Client: The target is H/ACA ribonucleoprotein complex subunit 2 from Pancrustacea: MTEDTSIIDPNNKKVSYSTRIKYLNEIAKPLATKALTKKIYKLVKKAHKEKTYLRVGLKEVQRRVRRGETGLVIFAGDVSPIDIMSHMPGVCETKNLPYCYVPSREDLGSSMGVKRSAVMVLVRKHENYTDLYDECQSEIKALPYDF

The starting design is a 63-residue minibinder: SEAEEAIELHEQIQQEIKNRFERFKEANAGDDDAIDEEEEYYLIARRYLNRRFMHLLRKLLAQ

Modelled complex:
Amino acid sequence: MTEDTSIIDPNNKKVSYSTRIKYLNEIAKPLATKALTKKIYKLVKKAHKEKTYLRVGLKEVQRRVRRGETGLVIFAGDVSPIDIMSHMPGVCETKNLPYCYVPSREDLGSSMGVKRSAVMVLVRKHENYTDLYDECQSEIKALPYDF
Amino acid sequence: SEAEEAIELHEQIQQEIKNRFERFKEANAGDDDAIDEEEEYYLIARRYLNRRFMHLLRKLLAQ
């Protein structure tokens, strides 16, 4: 069985990047590549260990960004309907915050070691993962901009 | 055509975000601060998605 044929498996098998991107919503751009997505999940895991350096969820990230916090904003690209959080890429652009989509809210949640999904995170820069953070930031900024 | 499909999708998306805002106003009638804040987010979404749509449409028409 190839990873690309496994969509949902209650026996906890990994769902491939190629399968996940089939469920992206209409506005999930810029989308992280497979390689960048893996780096982002590692970064999120590290940030989760540092109190207050990972903001999680629509309302929390929205509130923090409105108040001037900075970092990398990661959206889940499989959230539907799109109107729930479609304003947040616009907010990021207004605040000059780097942002991108990863394919799956389930995988974004799992990267933090929790069972529930996560639709949005803000990763703040911390000395314990500066190199990984800077690498992700550079790659996010380099993603193709469709405009 | 791809351009016609993009226009239809754009119109659908614009209607969806408007409907969500209208439902929010109904659910939060009397909370003017909450409604004002949600309106700000609606307008940000509307402008952002209009800009992305216009760029997509220009690419399709330049093909």

Where do they meet?

Consultant: Binder helix 1 lies by the target's loop residues Glu26, Ile82 and Asp83. Helix 2 crosses the target's helical patch of His87, Pro89, Gly90 and Val91, flanked by Arg66 and Glu93, and reaches its Ile27 and Phe147. All structures and outcomes here are computed predictions, unverified by measurement.

Client: Round 1 makes Glu16→Arg and Arg51→Lys in the binder. Glu16 sits near target Asp83, and Arg51 forms a salt bridge with target Glu93. How does the variant compare?

Consultant: It is predicted to bind more tightly, so both mutations are kept. Arg16 bridges to target Glu26 and Asp83, while Lys51 preserves the existing bridge. Turning repulsion into attraction probably explains the gain.

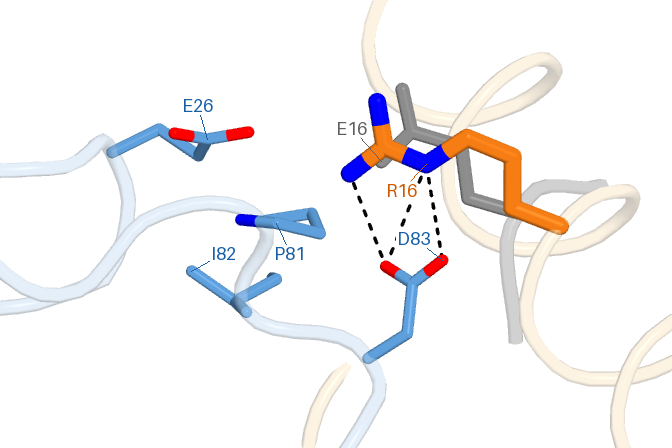
Glu16→Arg, with the old side chain gray, the new one orange, and target Glu26, Pro81, Ile82 and Asp83 blue. In every panel, a dashed line is a polar contact in that particular model; the text counts only contacts that most of the models share.

Client: Round 2 tries Ile17→Asn and Arg52→Val. Ile17 grazes target Asp83 and Ser86; Arg52 hydrogen-bonds to target Ile27's backbone and rests against Phe147. True or false: binding weakens.

Consultant: False; predicted binding barely shifts, and neither mutation is kept. Asn17 stays peripheral, and Val52 touches only target Phe147. New contacts elsewhere, including binder Tyr48's hydrogen bond to target Tyr145, may offset the losses.

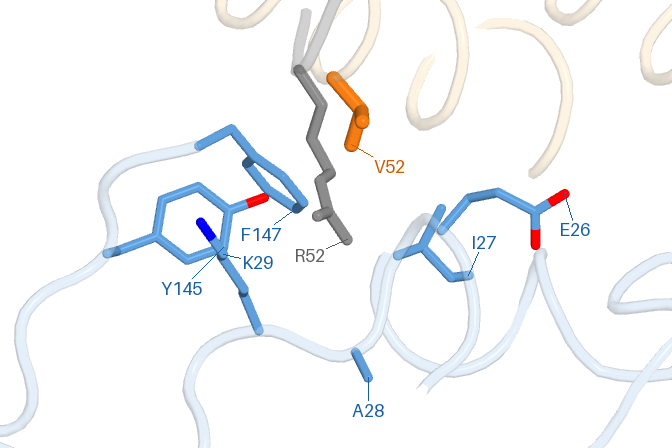
Arg52→Val beside target Ile27, Lys29 and Phe147.

Client: Round 3 brings Ile13→Thr, Ile17→Leu and Lys51→Arg. Ile13 touches target Glu26 and Ile82, Ile17 is peripheral, and Lys51 pairs with target Glu93. Is this bad news?

Consultant: No, the prediction is good news, and this becomes the best design so far. Thr13 has no lasting contact, Leu17 leans on target Asp83, and Arg51 adds a hydrogen bond to target Tyr145. Either new contact could contribute.

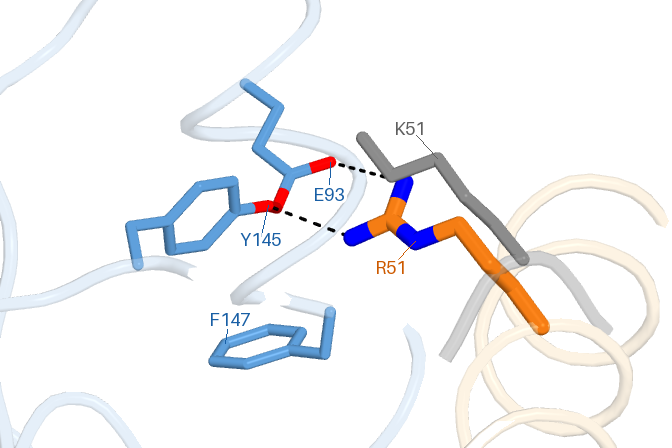
Lys51→Arg near target Glu93, Tyr145 and Phe147.

Client: Round 4 has Tyr41→His, Tyr48→Ser and Arg51→His. Tyr41 covers target Gln62, His87 and Val91; Tyr48 covers target Pro89, Gly90 and Glu93, Arg51's partner. Better, worse or equivalent?

Consultant: A far worse binder in the prediction, with no reliable placement. Shrinking both tyrosines and giving up the salt bridge probably removes too much interface.

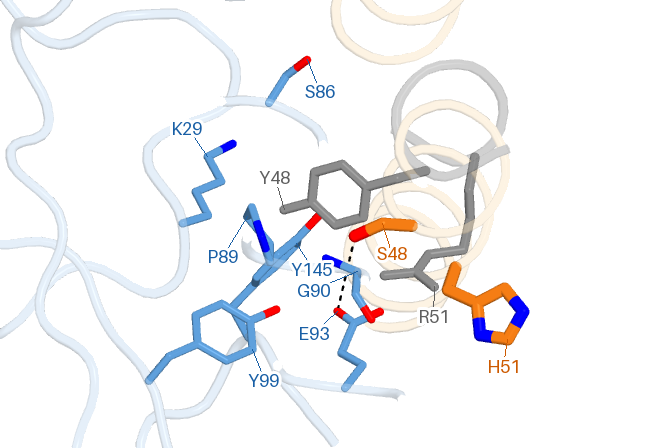
Tyr48→Ser and Arg51→His with target Pro89, Gly90 and Glu93.

Client: Round 5 makes Leu17→Ile, against target Asp83, and Tyr48→Phe, over target Pro89, Gly90 and Glu93. How does binding compare?

Consultant: It is predicted to be tighter, and both mutations carry forward. Ile17 still meets target Asp83. Phe48 contacts target Ile27, Pro89 and Gly90, while binder Arg52 gains a hydrogen bond to target Tyr99. A ring without the hydroxyl may suit this largely nonpolar patch, though neither mutation is tested alone.

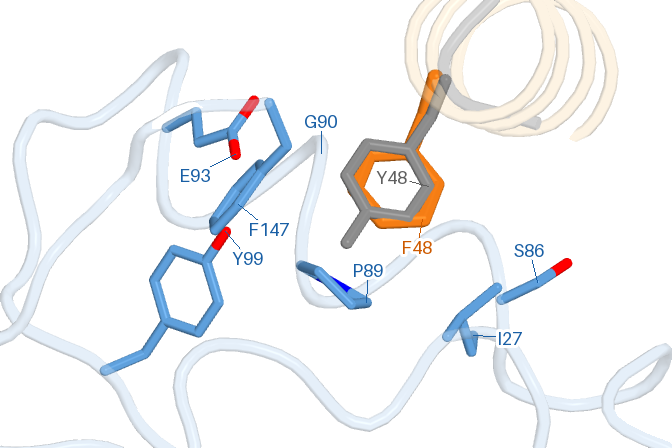
Tyr48→Phe among target Ile27, Pro89, Gly90 and Tyr99.

Client: Round 6 tries Tyr41→Arg and Leu49→Tyr. Besides its packing, Tyr41 hydrogen-bonds to target Arg66; Leu49 touches target Ile82 and Ser86. True or false: binding weakens.

Consultant: True, predicted binding falls sharply. Tyr49 shifts toward target Ile27 and Phe147. Arg41 puts positive charge beside target Arg66, which loses its bridge to binder Glu40, so repulsion is a plausible cause.

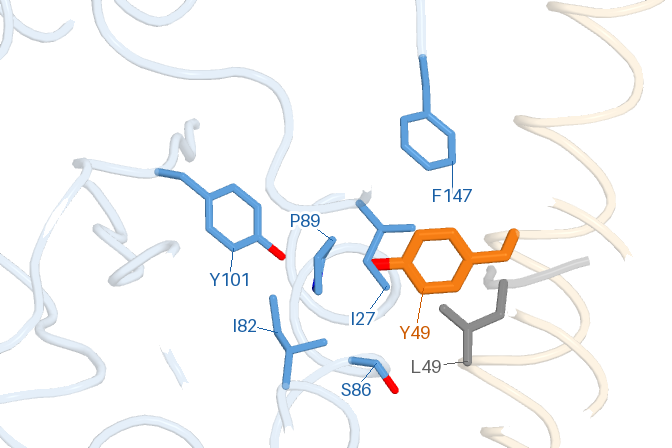
Leu49→Tyr with target Ile27, Ile82, Ser86 and Phe147.

Client: Round 7 pairs Leu9→Glu with Arg52→Ala. Leu9 has no steady partner; Arg52 bonds to the target's Glu93, Tyr99 and backbone at Ile27 and Lys29. Bad news?

Consultant: Yes, very bad for predicted binding. Ala52 retains only contact with target Phe147, and Glu9 approaches the like-charged target Glu26. Since valine at 52 is tolerated in an earlier background, repulsion may matter alongside the lost bonds.

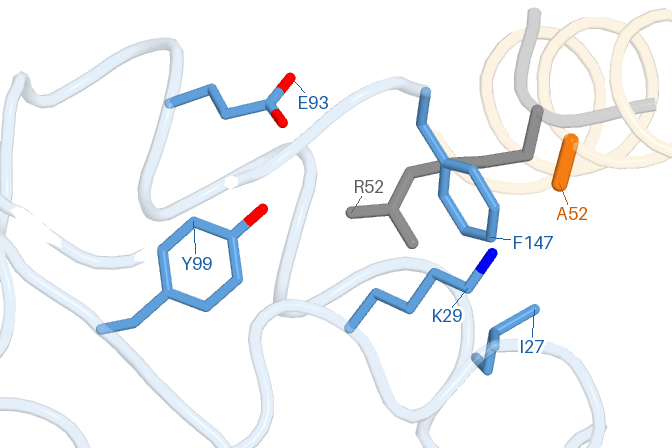
Arg52→Ala with target Ile27, Lys29, Glu93 and Tyr99.

Client: Evaluate round 8: Arg16→Leu and Glu37→Asp, whose original residues bridge to target Asp83 and Arg66 respectively.

Consultant: A much worse binder, as modelled. Asp37 keeps its bridge but packs less. Leu16 touches target Pro81 and Asp83 without pairing charges, which may be the larger cost.

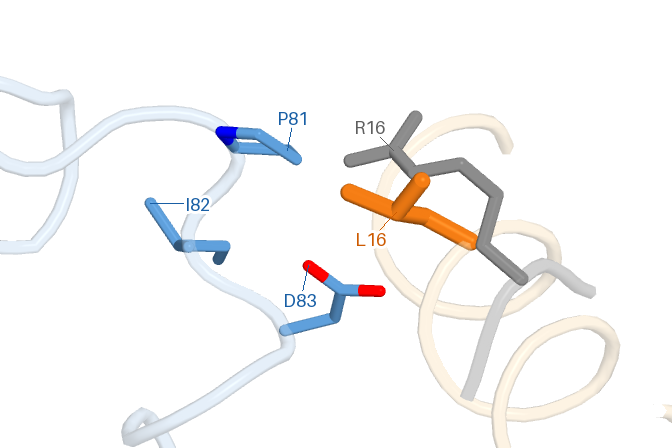
Arg16→Leu beside target Pro81, Ile82 and Asp83.

Client: Round 9 makes Ala45→His, Leu49→Thr and Arg51→Lys. Ala45 meets target His87, Leu49 target Ile82 and Ser86, and Arg51 target Glu93. How does it bind?

Consultant: Far more weakly, the prediction says, with no dependable arrangement. Histidine may crowd alanine's space, and threonine offers less nonpolar surface than leucine.

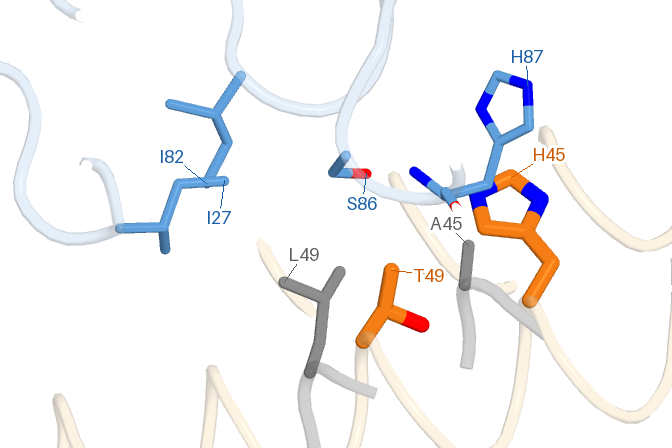
Ala45→His and Leu49→Thr near target Ile82, Ser86 and His87.

Client: Round 10 has Ile44→Val and Phe48→His. Ile44 lies on target His87, Gly90 and Val91, and Phe48 on target Ile27, Pro89 and Gly90. True or false: binding weakens.

Consultant: True, the predicted loss is large, and the binder's position becomes uncertain. A shorter side chain and a more polar ring probably undermine the central packing.

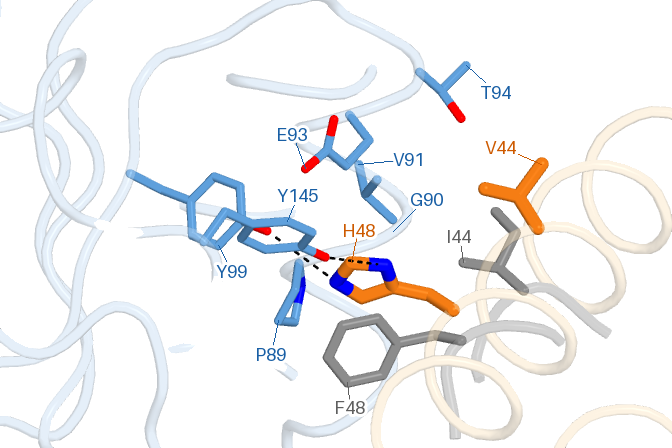
Phe48→His and Ile44→Val with target Pro89, Gly90 and Val91.

Client: Round 11 tries Glu40→Lys and Arg51→Leu, at the bridges to target Arg66 and Glu93 respectively. Is that bad news?

Consultant: Yes, much weaker binding is expected, and no convincing complex emerges. Neither replacement can form the original bridge, and Lys40 may repel target Arg66.

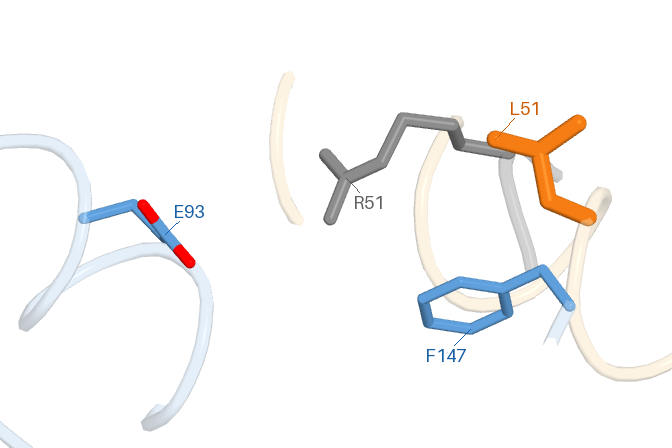
Arg51→Leu near target Glu93 and Phe147.

Client: Round 12 makes Leu9→Ala, which starts without a steady contact, and Arg20→Glu, against target Ile84. Better, worse or equivalent?

Consultant: Far worse by prediction. Without a trustworthy placement the reason is tentative, but Glu20 would bring negative charge near target Asp83.

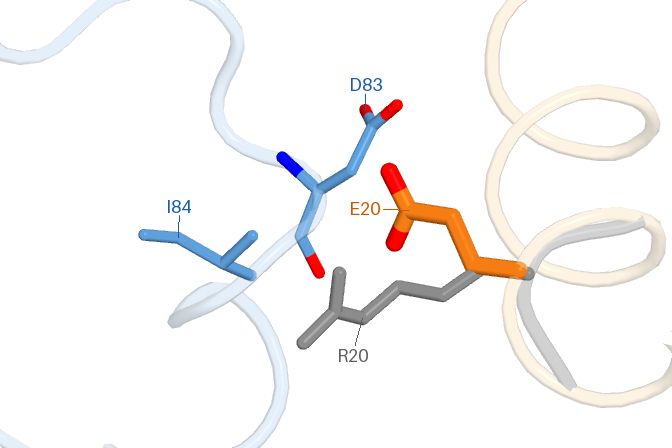
Arg20→Glu laid onto the earlier design's pose, with target Asp83 and Ile84.

Client: Round 13 has Arg16→Lys and Arg51→Lys, at the bridges to target Asp83 and Glu93. How does it compare with the best design so far?

Consultant: It is predicted to bind far more weakly. Lys51 keeps its bridge, but Lys16 only brushes target Asp83. Position 16 seems to need arginine's reach and broad hydrogen-bonding tip as well as its charge.

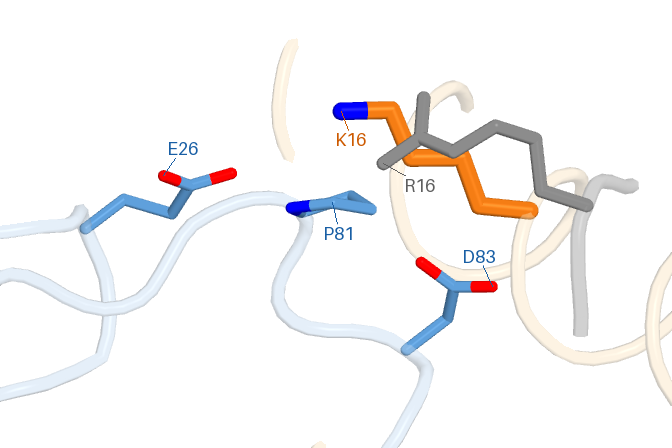
Arg16→Lys beside target Glu26, Pro81 and Asp83.

Client: Round 14 pairs Ile44→Thr, over target His87, Gly90 and Val91, with His55→Asn. His55 touches target Asp146 and Phe147, bonding to the former's backbone. True or false: binding weakens.

Consultant: True, computed binding drops steeply. Thr44 keeps the same neighbors, while Asn55 bonds to target Phe147's backbone instead. The contacts alone hardly explain so large a drop, though burying threonine's hydroxyl could be costly.

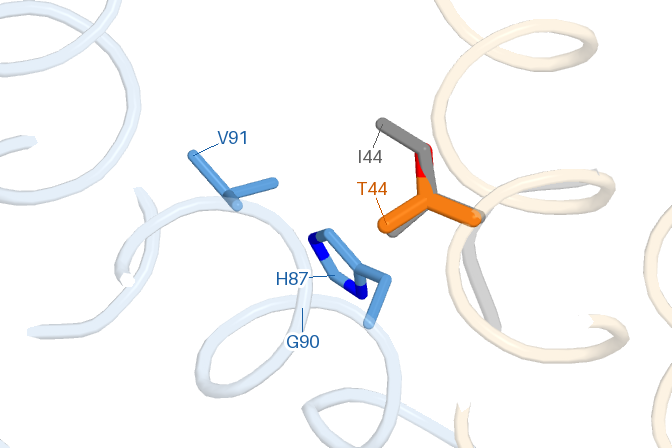
Ile44→Thr against target His87, Gly90 and Val91.

Client: Round 15 makes Arg16→Gln and Arg20→Ala, where the arginines meet target Asp83 and Ile84 respectively. Bad news?

Consultant: Yes, the predicted loss is severe. Gln16 only skims the loop, and Ala20 touches target Asp83. Removing both positive charges beside that aspartate is a likely cause.

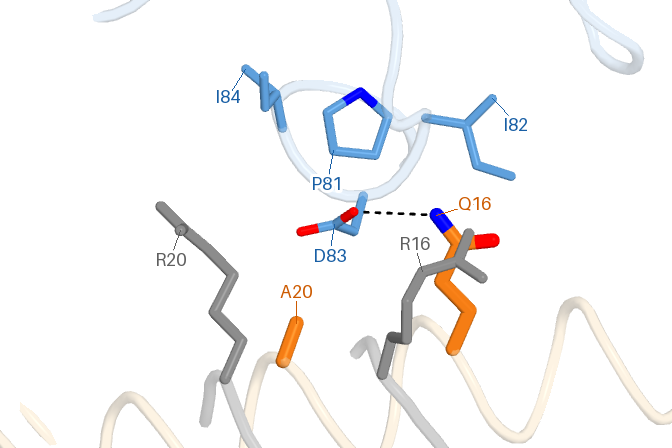
Arg16→Gln and Arg20→Ala along target Pro81, Ile82, Asp83 and Ile84.

Client: Evaluate round 16: Arg16→Tyr, Glu37→Trp and Arg52→Phe. The originals bridge to target Asp83, Arg66 and Glu93 respectively.

Consultant: A far worse predicted binder, with no settled position. Aromatic rings presumably cannot substitute for those charge pairs.

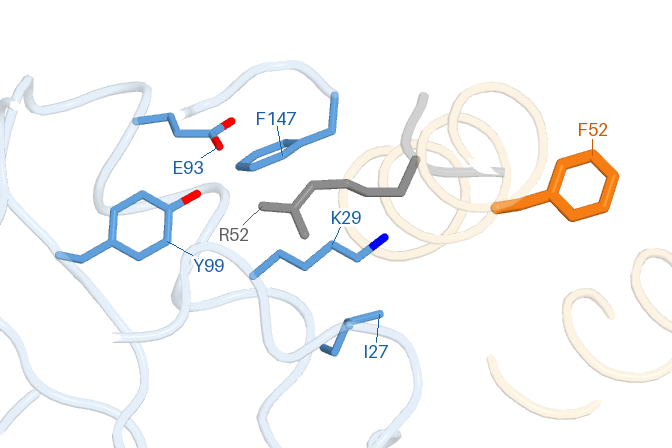
Arg52→Phe laid onto the earlier design's pose, with target Ile27, Glu93 and Tyr99.

Client: Round 17 has Arg20→Leu by target Ile84, Phe48→Trp over target Pro89 and Gly90, and Arg52→Gly at the bonds around target Glu93. How does it bind?

Consultant: Much more weakly in the model, which cannot place it reliably. Tryptophan may be too bulky, and glycine can destabilize a helix, but their effects cannot be separated from losing Arg20.

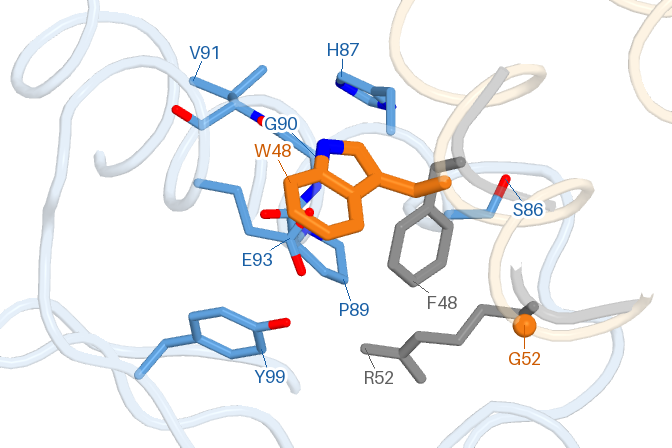
Arg52→Gly and Phe48→Trp laid onto the earlier design's pose, with target Pro89, Gly90 and Glu93.

Client: Round 18 tries Phe48→Val, over target Ile27, Pro89 and Gly90, and His55→Asn, against target Asp146 and Phe147. True or false: binding weakens.

Consultant: True, it is predicted to weaken greatly. Val48 scarcely reaches target Gly90, and Asn55 only grazes its neighbors. Both side chains appear too small to maintain the packing.

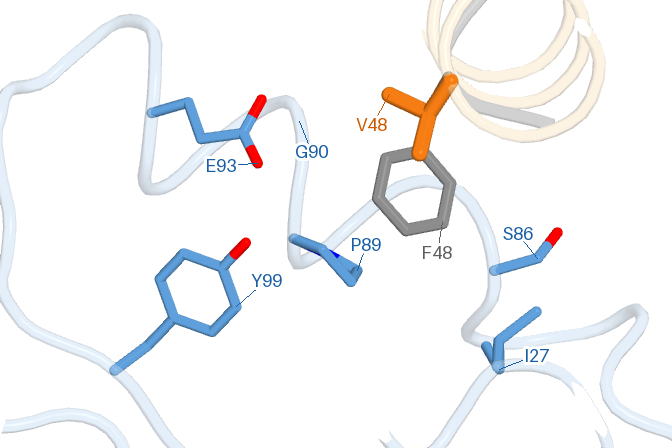
Phe48→Val with target Ile27, Pro89 and Gly90.

Client: Which design ranks highest overall?

Consultant: The round 5 design, predicted to bind far better than the start, carries Ile13→Thr, Glu16→Arg and Tyr48→Phe: SEAEEAIELHEQTQQRIKNRFERFKEANAGDDDAIDEEEEYYLIARRFLNRRFMHLLRKLLAQ

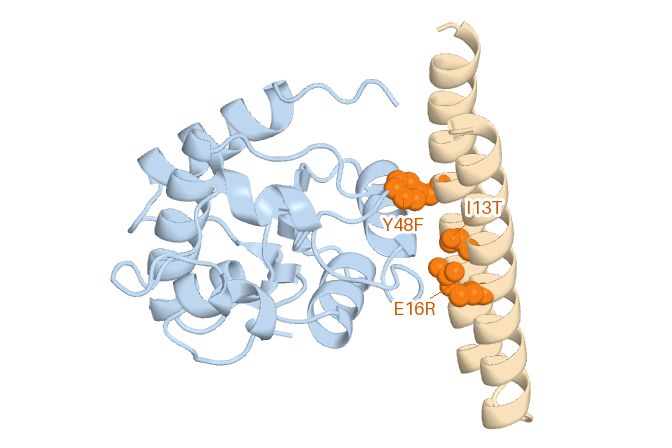
The final complex, with the target pale blue, the binder pale orange and side chains differing from the start as orange spheres.

Client: What does this target want from a binder?

Consultant: The predictions favor a largely nonpolar face on binder helix 2: Tyr41, Ile44, a small Ala45, Phe48 and Leu49, covering the target surface around His87, Pro89 and Gly90. Around it they favor complementary charges: Arg16 for target Asp83, with Arg20 nearby; Glu37 and Glu40 for target Arg66; and Arg51 and Arg52 for target Glu93. Binder Arg52 and His55 also supply hydrogen bonds to the target backbone.

They disfavor like charges near target Asp83 or Arg66, replacing binder Arg16 even with lysine, and smaller or more polar residues at binder positions 44 and 48. Because every round combines mutations, each position's preference remains an inference.